# Tuning an antibody Fv against a bacterial ThiamineS protein

The target, a bacterial ThiamineS protein: MDVLIPTPLHSYTGSPRVQAHGETLSGLLDDLDRQFPGIRFRIVDEQNRMRPNMRCFVNNAAVFDLGLPLKESDEVVIVQALSGG

The starting Fv: VH: EVKLVESGGGLVQPGGSLKLSCATSGFTFSYYHMYWVRQNSEKRLEWVAFIDFEGVQKFYADIVKGRFTISRDNAKNTLYLQMSRLKSEDTAMYYCTRGQEIYDEKIRLSLVMHDWGQGTLVTVSA VL: DIQMTQTTSSLSASLGDRVTISCRASQDIGDLLNWYQQKPDGTVKLLIFYNDELHSGVPSRFSGSGSGTDYSLTISNLEQEDIATYFCQQDFMLNLTFGGGTKLEIL

Predicted structure:
Amino acid sequence: MDVLIPTPLHSYTGSPRVQAHGETLSGLLDDLDRQFPGIRFRIVDEQNRMRPNMRCFVNNAAVFDLGLPLKESDEVVIVQALSGG
Amino acid sequence: EVKLVESGGGLVQPGGSLKLSCATSGFTFSYYHMYWVRQNSEKRLEWVAFIDFEGVQKFYADIVKGRFTISRDNAKNTLYLQMSRLKSEDTAMYYCTRGQEIYDEKIRLSLVMHDWGQGTLVTVSA
Amino acid sequence: DIQMTQTTSSLSASLGDRVTISCRASQDIGDLLNWYQQKPDGTVKLLIFYNDELHSGVPSRFSGSGSGTDYSLTISNLEQEDIATYFCQQDFMLNLTFGGGTKLEIL
Repeated sequence: MDVLIPTPLHSYTGSPRVQAHGETLSGLLDDLDRQFPGIRFRIVDEQNRMRPNMRCFVNNAAVFDLGLPLKESDEVVIVQALSGG
Repeated sequence: EVKLVESGGGLVQPGGSLKLSCATSGFTFSYYHMYWVRQNSEKRLEWVAFIDFEGVQKFYADIVKGRFTISRDNAKNTLYLQMSRLKSEDTAMYYCTRGQEIYDEKIRLSLVMHDWGQGTLVTVSA
Repeated sequence: DIQMTQTTSSLSASLGDRVTISCRASQDIGDLLNWYQQKPDGTVKLLIFYNDELHSGVPSRFSGSGSGTDYSLTISNLEQEDIATYFCQQDFMLNLTFGGGTKLEIL
């Protein structure tokens, strides 16, 4: 499935768009980390919680549950905050 | 003082093109995501486009996809909206907004439009 | 897409009153709901984010509440400066949408 990568994470992926697979969002993040070591920890913490500065969308809808089932036709968008607090 | 000043609005025929600009000052422009939002004659607000701080990640409302292009020049502190194949339903006041992603350990990331310009009017009429 | 409905388009109240402005989402938006104030001169500012978080510098007489699909903005002890149109906005969807606005007038 297509995954749109926020600009600050392009140092890991080298591209704004990558392919990844998973039966759940957590599995997708594991696949991303296998391809691009370290990227999972930028998105979620050790307790599998979305980091406060991150937002994940699946088919345009915000997702907070890493157990969300995914299909290969889904589109995943990750947005990172740079300003705020 | 944060300032956002839109310009480039005007009267244009259906099918025409127009490029809006938003000159910014009073903040470090390259640190912020930016939006275009429009308000029609019925006072309804519609999000139009998003661009990330580096100008790489861009998102559009479905109604404008393929017709509008958001861009930015961080060296000139300026946001742009290129509008093409304009329709009568595109008639609106167009606002430039500075995004501010608000978060902490207790809340989920919020995508808000913190600072708004005064707007520039686009009228699409035969 | 998520439709945001503010069924009350116009509201009149007296100075010192307490008013509540309603906003309904077409689906559960998980508290990802923001409130904006548009003054008569057209200036817009953020009041509330994440349902009930008061933005810095906003008077404490403003408060947000609700959950799921049903949200409210409450203004206590109305002041003359509160004459404005109030918009809710969801950020649950990447396609951000606004309510139709509620215009507040003071008698």

All structures and binding effects described here are computed, not measured. Residues are numbered sequentially along each chain. Binder residues carry the prefix VH or VL, and residues without a prefix belong to the target.

The site spans target strands bearing R55, F57 and V77 to Q80, a helical piece containing T7 and P8, and loops that include P52, N59 to A62, F64, A81 and L82. In the starting model, CDR-H2 lies against T7, P8, V77 and L82, while CDR-H3 covers P52 to R55 and A81. CDR-L3 pairs its backbone with those of N60 and A62 and forms a salt bridge with R55. Each variant is made from the running best, initially this starting design.

## VH L109E + VH S110K

For VH L109E + VH S110K, predicted affinity goes down. The leucine, in CDR-H3, rests against M54, R55 and A81, and its backbone hydrogen-bonds to R55. Glutamate keeps the R55 and A81 contacts, exchanges M54 for N53 and adds a backbone hydrogen bond with P52. VH position 110 only grazes R55 as either serine or lysine. Placing a carboxylate where a hydrocarbon was packed may be costly, but the two changes cannot be judged separately. Neither is kept.

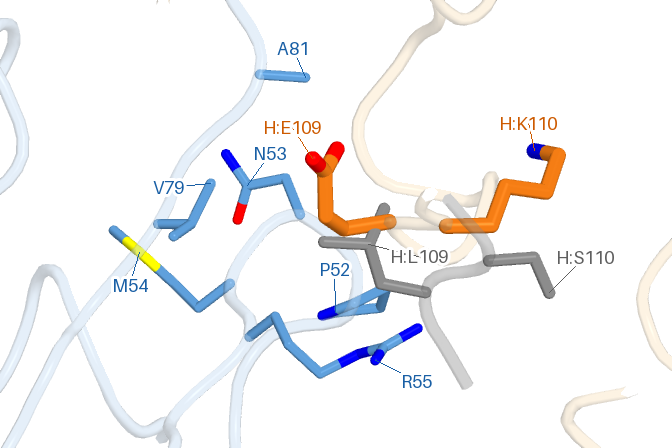
VH L109E + VH S110K near P52, M54, R55 and A81, with old side chains in gray, new ones in orange and target residues in blue. Here and below, any dashes link polar atoms that lie close in one sampled model; the description keeps to bonds found in a majority of the models.

## VH L109T

VH L109T likely makes the Fv a looser binder than the running best, according to the prediction. Threonine still touches R55 and A81 and gains hydrogen bonds to the backbones of P52 and M54, but it gives up leucine's packing against M54. Polar groups must shed water to bond with each other, so the new bonds plausibly repay less than the larger nonpolar side chain provided. The starting design remains the running best.

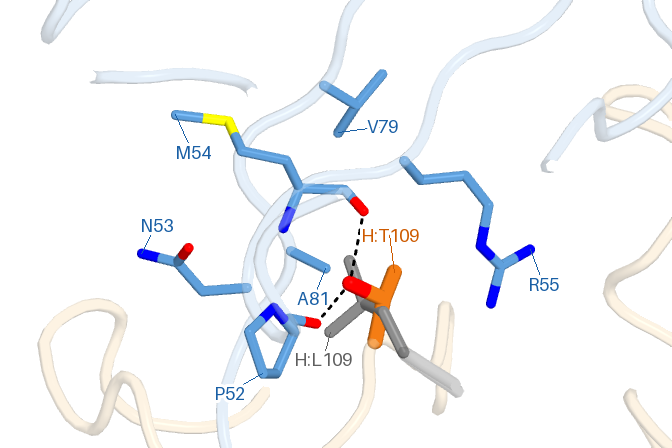
VH L109T beside target residues P52, M54, R55 and A81.

## VH Q57T + VL L94E

Once VH Q57T + VL L94E is introduced, the modelled interaction weakens sharply. In the running best, VH Q57 in CDR-H2 hydrogen-bonds to the backbone of I78, and VL L94 in CDR-L3 lies against F57 and N60 while pairing with the N60 backbone. The variant cannot be placed reliably on the target, so its contacts are unknown. Threonine may be too short to reach I78, glutamate may suit the aromatic F57 poorly, or both. The pair is dropped.

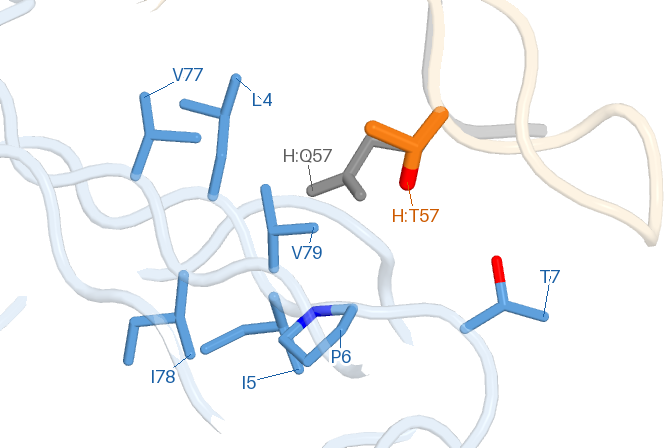
VH Q57T, with the variant laid onto the earlier design's pose, near T7, V77, I78 and V79.

## VL M93R

With VL M93R in place, the Fv is predicted to bind the target better. Methionine at this CDR-L3 position leans on N60 and A61, whereas arginine hydrogen-bonds to the backbone of N59. A long side chain tipped with donors is well suited to reaching a loop carbonyl, which may explain the gain.

Elsewhere, VH L111 meets F57, VH E101 leaves A81, and VH Y103 leaves P52 and N53. Most of these shifts also accompany the unfavorable changes at VH 109, so they are unlikely to be the main cause. This variant becomes the running best.

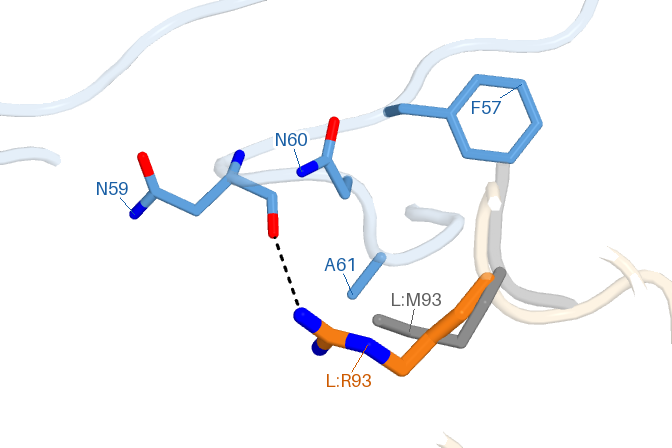
VL M93R beside target residues F57, N59, N60 and A61.

## VH H33N + VH I107V

VH H33N + VH I107V is computed to be probably tighter than the running best. In CDR-H1, asparagine preserves histidine's hydrogen bond to the backbone of Q80. In CDR-H3, valine only brushes P52, as isoleucine did. The new contacts arise elsewhere: VH F50 settles on V79, and the backbone of VH Q57 bonds to T7. Smaller side chains may let the heavy chain seat more closely, though neither change can take the credit alone. Both are carried forward.

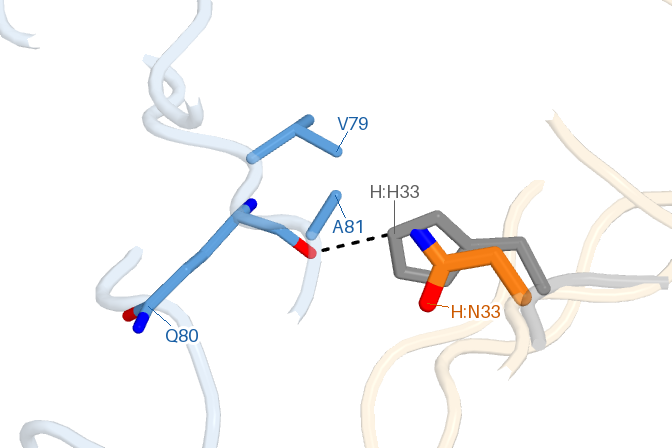
VH H33N beside target residues V79, Q80 and A81.

## VH E54T

For VH E54T, predicted affinity goes up. Glutamate at this CDR-H2 position simply rests against T7. Threonine keeps that contact and adds a hydrogen bond to the same residue. Its short side chain probably holds a hydroxyl in the right place with little loss of flexibility, and it also removes a charge from the contact. The change joins the running best.

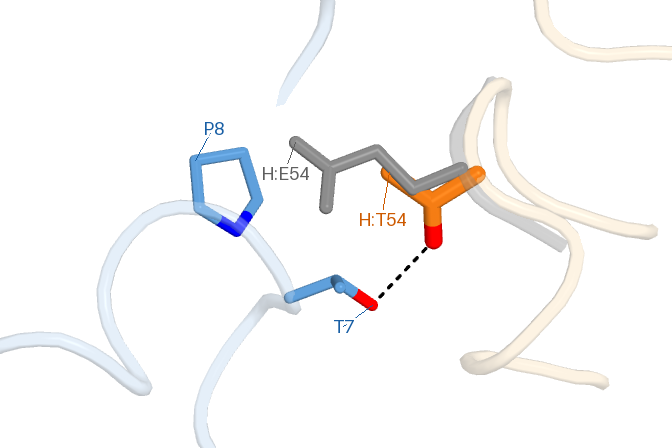
VH E54T next to target residues T7 and P8.

## VH Y31H

VH Y31H is expected to make the Fv a far looser binder than the running best. Both tyrosine and histidine lie against L82 from CDR-H1, so the contacts do not explain the loss. One possibility is that the smaller, more polar ring covers the leucine less well. Tyrosine stays.

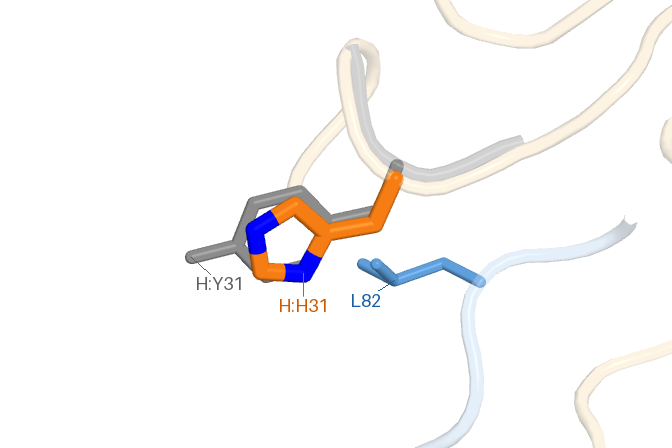
VH Y31H beside target residue L82.

## VH T54M + VH K106D

Once VH T54M + VH K106D is introduced, the predicted interaction weakens greatly. Methionine still touches T7 but loses threonine's hydrogen bond. VH position 106, in CDR-H3, has no lasting target contact in either form. Meanwhile VH F50 leaves V79, and VL L32 gains contact with R55. The result fits a preference for a hydroxyl at VH 54, which both glutamate and methionine lack, although the charge reversal at VH 106 may also contribute. Neither change is kept.

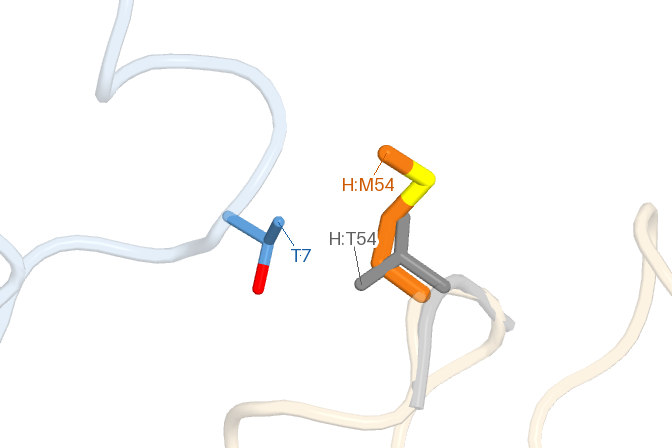
VH T54M next to target residue T7.

## VH F59N + VL L94N

With VH F59N + VL L94N in place, the Fv is predicted to bind much worse. Beforehand, VH F59 in CDR-H2 covers V77 and V79, while VL L94 touches F57 and pairs with the N60 backbone. No trustworthy arrangement of the complex emerges afterward. Small polar amides are probably poor partners for these nonpolar strand residues. Both variants that replace VL L94 fare badly, but each carries a second change, so its own contribution is unresolved. The running best stands.

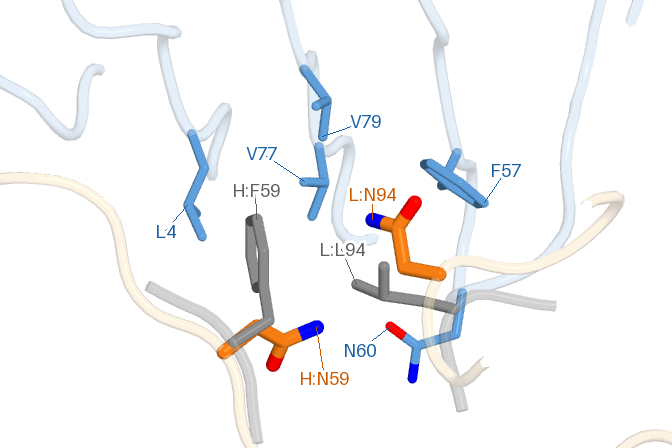
VH F59N + VL L94N, with the variant laid onto the earlier design's pose, near F57, N60, V77 and V79.

## VL D91Q

VL D91Q is computed to be far looser than the running best. The CDR-L3 aspartate holds R55 through a salt bridge and a backbone hydrogen bond. Glutamine retains the backbone bond but replaces the salt bridge with a neutral hydrogen bond. Since no other contact changes, the negative charge appears to be what matters. Aspartate is retained.

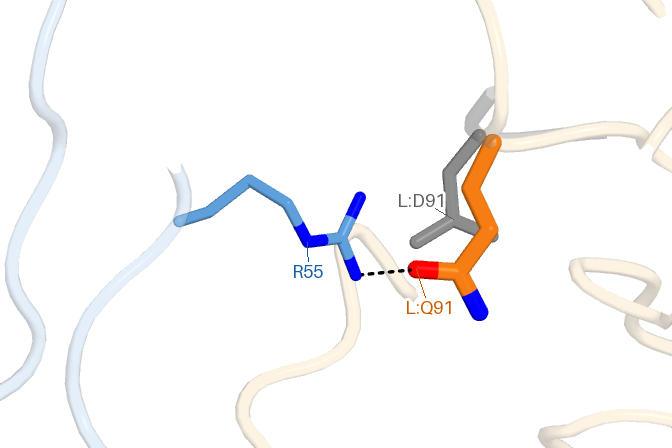
VL D91Q beside target residue R55.

## VH Y103K

For VH Y103K, predicted affinity falls steeply. In the running best this CDR-H3 tyrosine only skims G84 and G85, and lysine only skims G84. Contacts disappear elsewhere, however: VH F50 with V79, VH F53 with A81, and VH L109 with R55. The ring may therefore support the loop shape or the seating of the heavy chain, despite making little direct contact. The change is discarded.

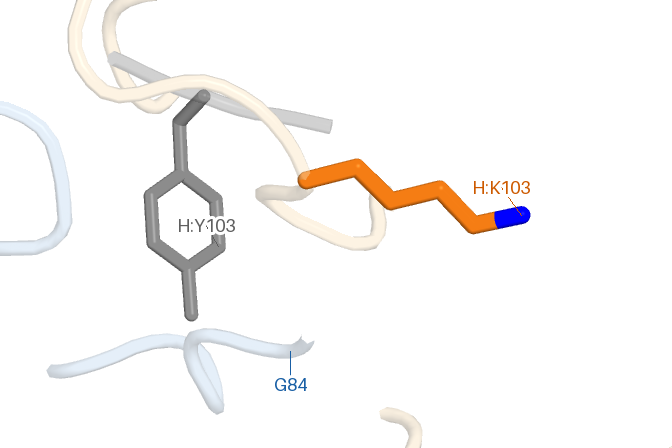
VH Y103K near target residue G84, with the old binder laid onto the new pose.

## VH E105P

VH E105P likely loosens binding relative to the running best, as modelled. The CDR-H3 glutamate forms a salt bridge with R49, whereas proline makes only a glancing contact with P52. Losing the charge pair is the simplest explanation, and proline's restricted backbone could also alter the loop. Glutamate stays.

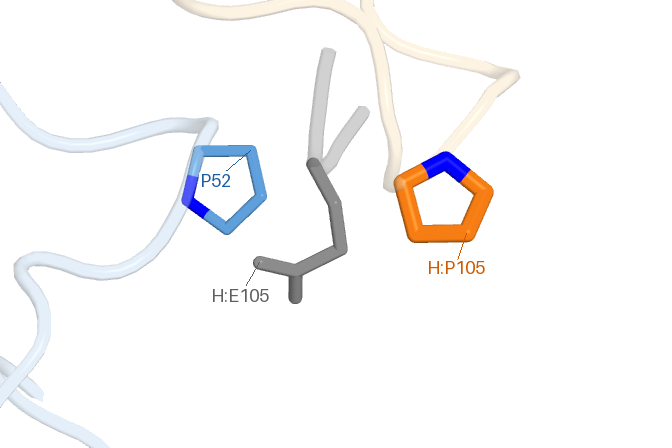
VH E105P near target residue P52, with the old binder laid onto the new pose.

## VH R108L

Once VH R108L is introduced, the computed interaction weakens. Arginine at this CDR-H3 position lightly touches P52 and F64, while leucine sits more fully against F64. The contacts do not account for the outcome, and added nonpolar packing is evidently no guarantee of a gain. Arginine is kept.

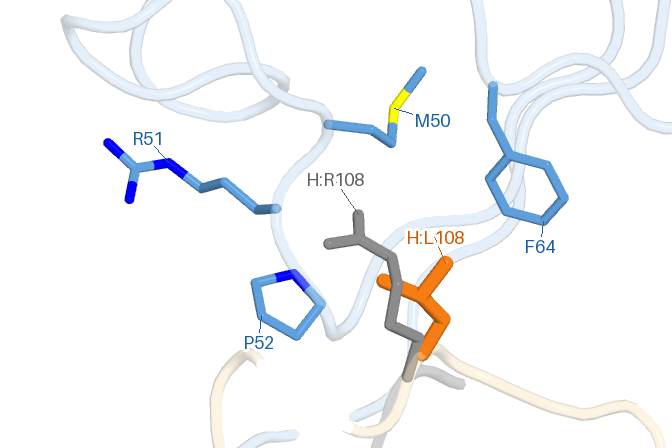
VH R108L among target residues M50, R51, P52 and F64.

## VH F53V + VL L32E

With VH F53V + VL L32E in place, the Fv is expected to bind far worse. VH F53 in CDR-H2 spans P8, A81 and L82, and VL L32 in CDR-L1 rests on F64. The variant yields no dependable binding geometry. Valine may be too small to bridge the helix and loop, and glutamate would bring a charge to an aromatic surface, but their shares of the loss are unknown. Both are rejected.

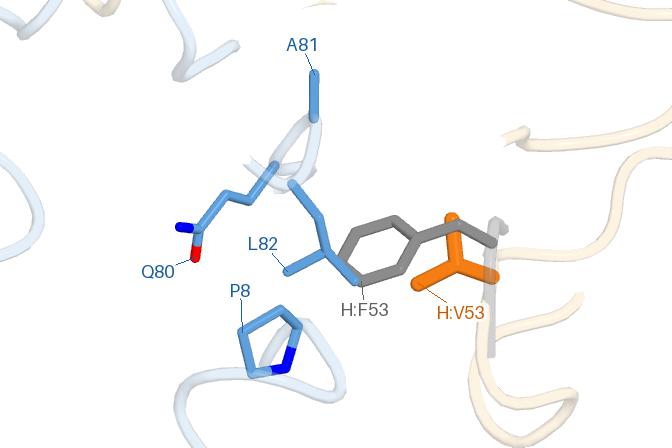
VH F53V near target residues P8, Q80, A81 and L82.

## VH F59Y

VH F59Y is predicted to be much looser than the running best. Phenylalanine contacts both V77 and V79, but tyrosine keeps only V77. The two side chains differ by just a hydroxyl, which probably fits poorly at this nonpolar patch and shifts the ring off V79. Phenylalanine stays.

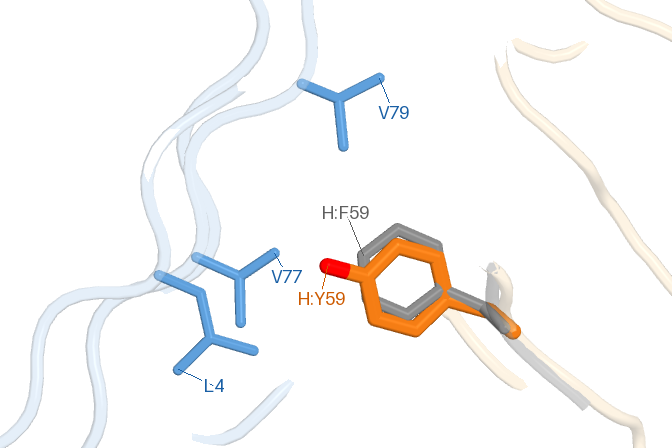
VH F59Y beside target residues L4, V77 and V79.

## The resulting design

The overall best carries VH H33N + VH E54T + VH I107V + VL M93R. It is predicted to bind far better than the starting Fv, and its interface is modelled with confidence.

Its sequence: VH: EVKLVESGGGLVQPGGSLKLSCATSGFTFSYYNMYWVRQNSEKRLEWVAFIDFTGVQKFYADIVKGRFTISRDNAKNTLYLQMSRLKSEDTAMYYCTRGQEIYDEKVRLSLVMHDWGQGTLVTVSA VL: DIQMTQTTSSLSASLGDRVTISCRASQDIGDLLNWYQQKPDGTVKLLIFYNDELHSGVPSRFSGSGSGTDYSLTISNLEQEDIATYFCQQDFRLNLTFGGGTKLEIL

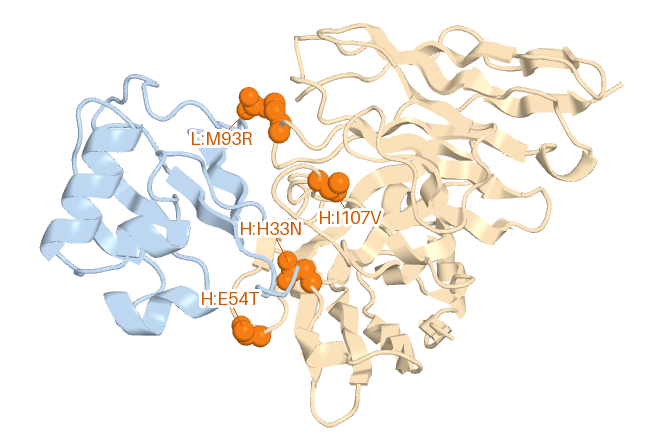
The whole final complex, with the target in pale blue, the binder in pale orange and side chains that differ from the start as orange spheres.

## What this target wants from a binder

The predictions favor nonpolar cover for the target's hydrophobic patches. Single changes support phenylalanine at VH 59 over V77 and V79, tyrosine at VH 31 against L82, and leucine at VH 109 against M54 and A81. VH F53, VL L32 and VL L94 appear to serve similarly, though they are tested only in pairs.

The favored polar contacts are specific: acidic side chains at VL 91 for R55 and VH 105 for R49, threonine at VH 54 for T7, and arginine at VL 93 for the N59 backbone. The final model also retains hydrogen bonds from VH N33, VH Q57 and CDR-L3 to the target backbone.

The predictions argue against making the nonpolar contacts smaller or more polar, even in exchange for hydrogen bonds, and against removing either salt bridge. They also favor keeping VH Y103 and VH R108, whose sparse contacts understate their apparent value.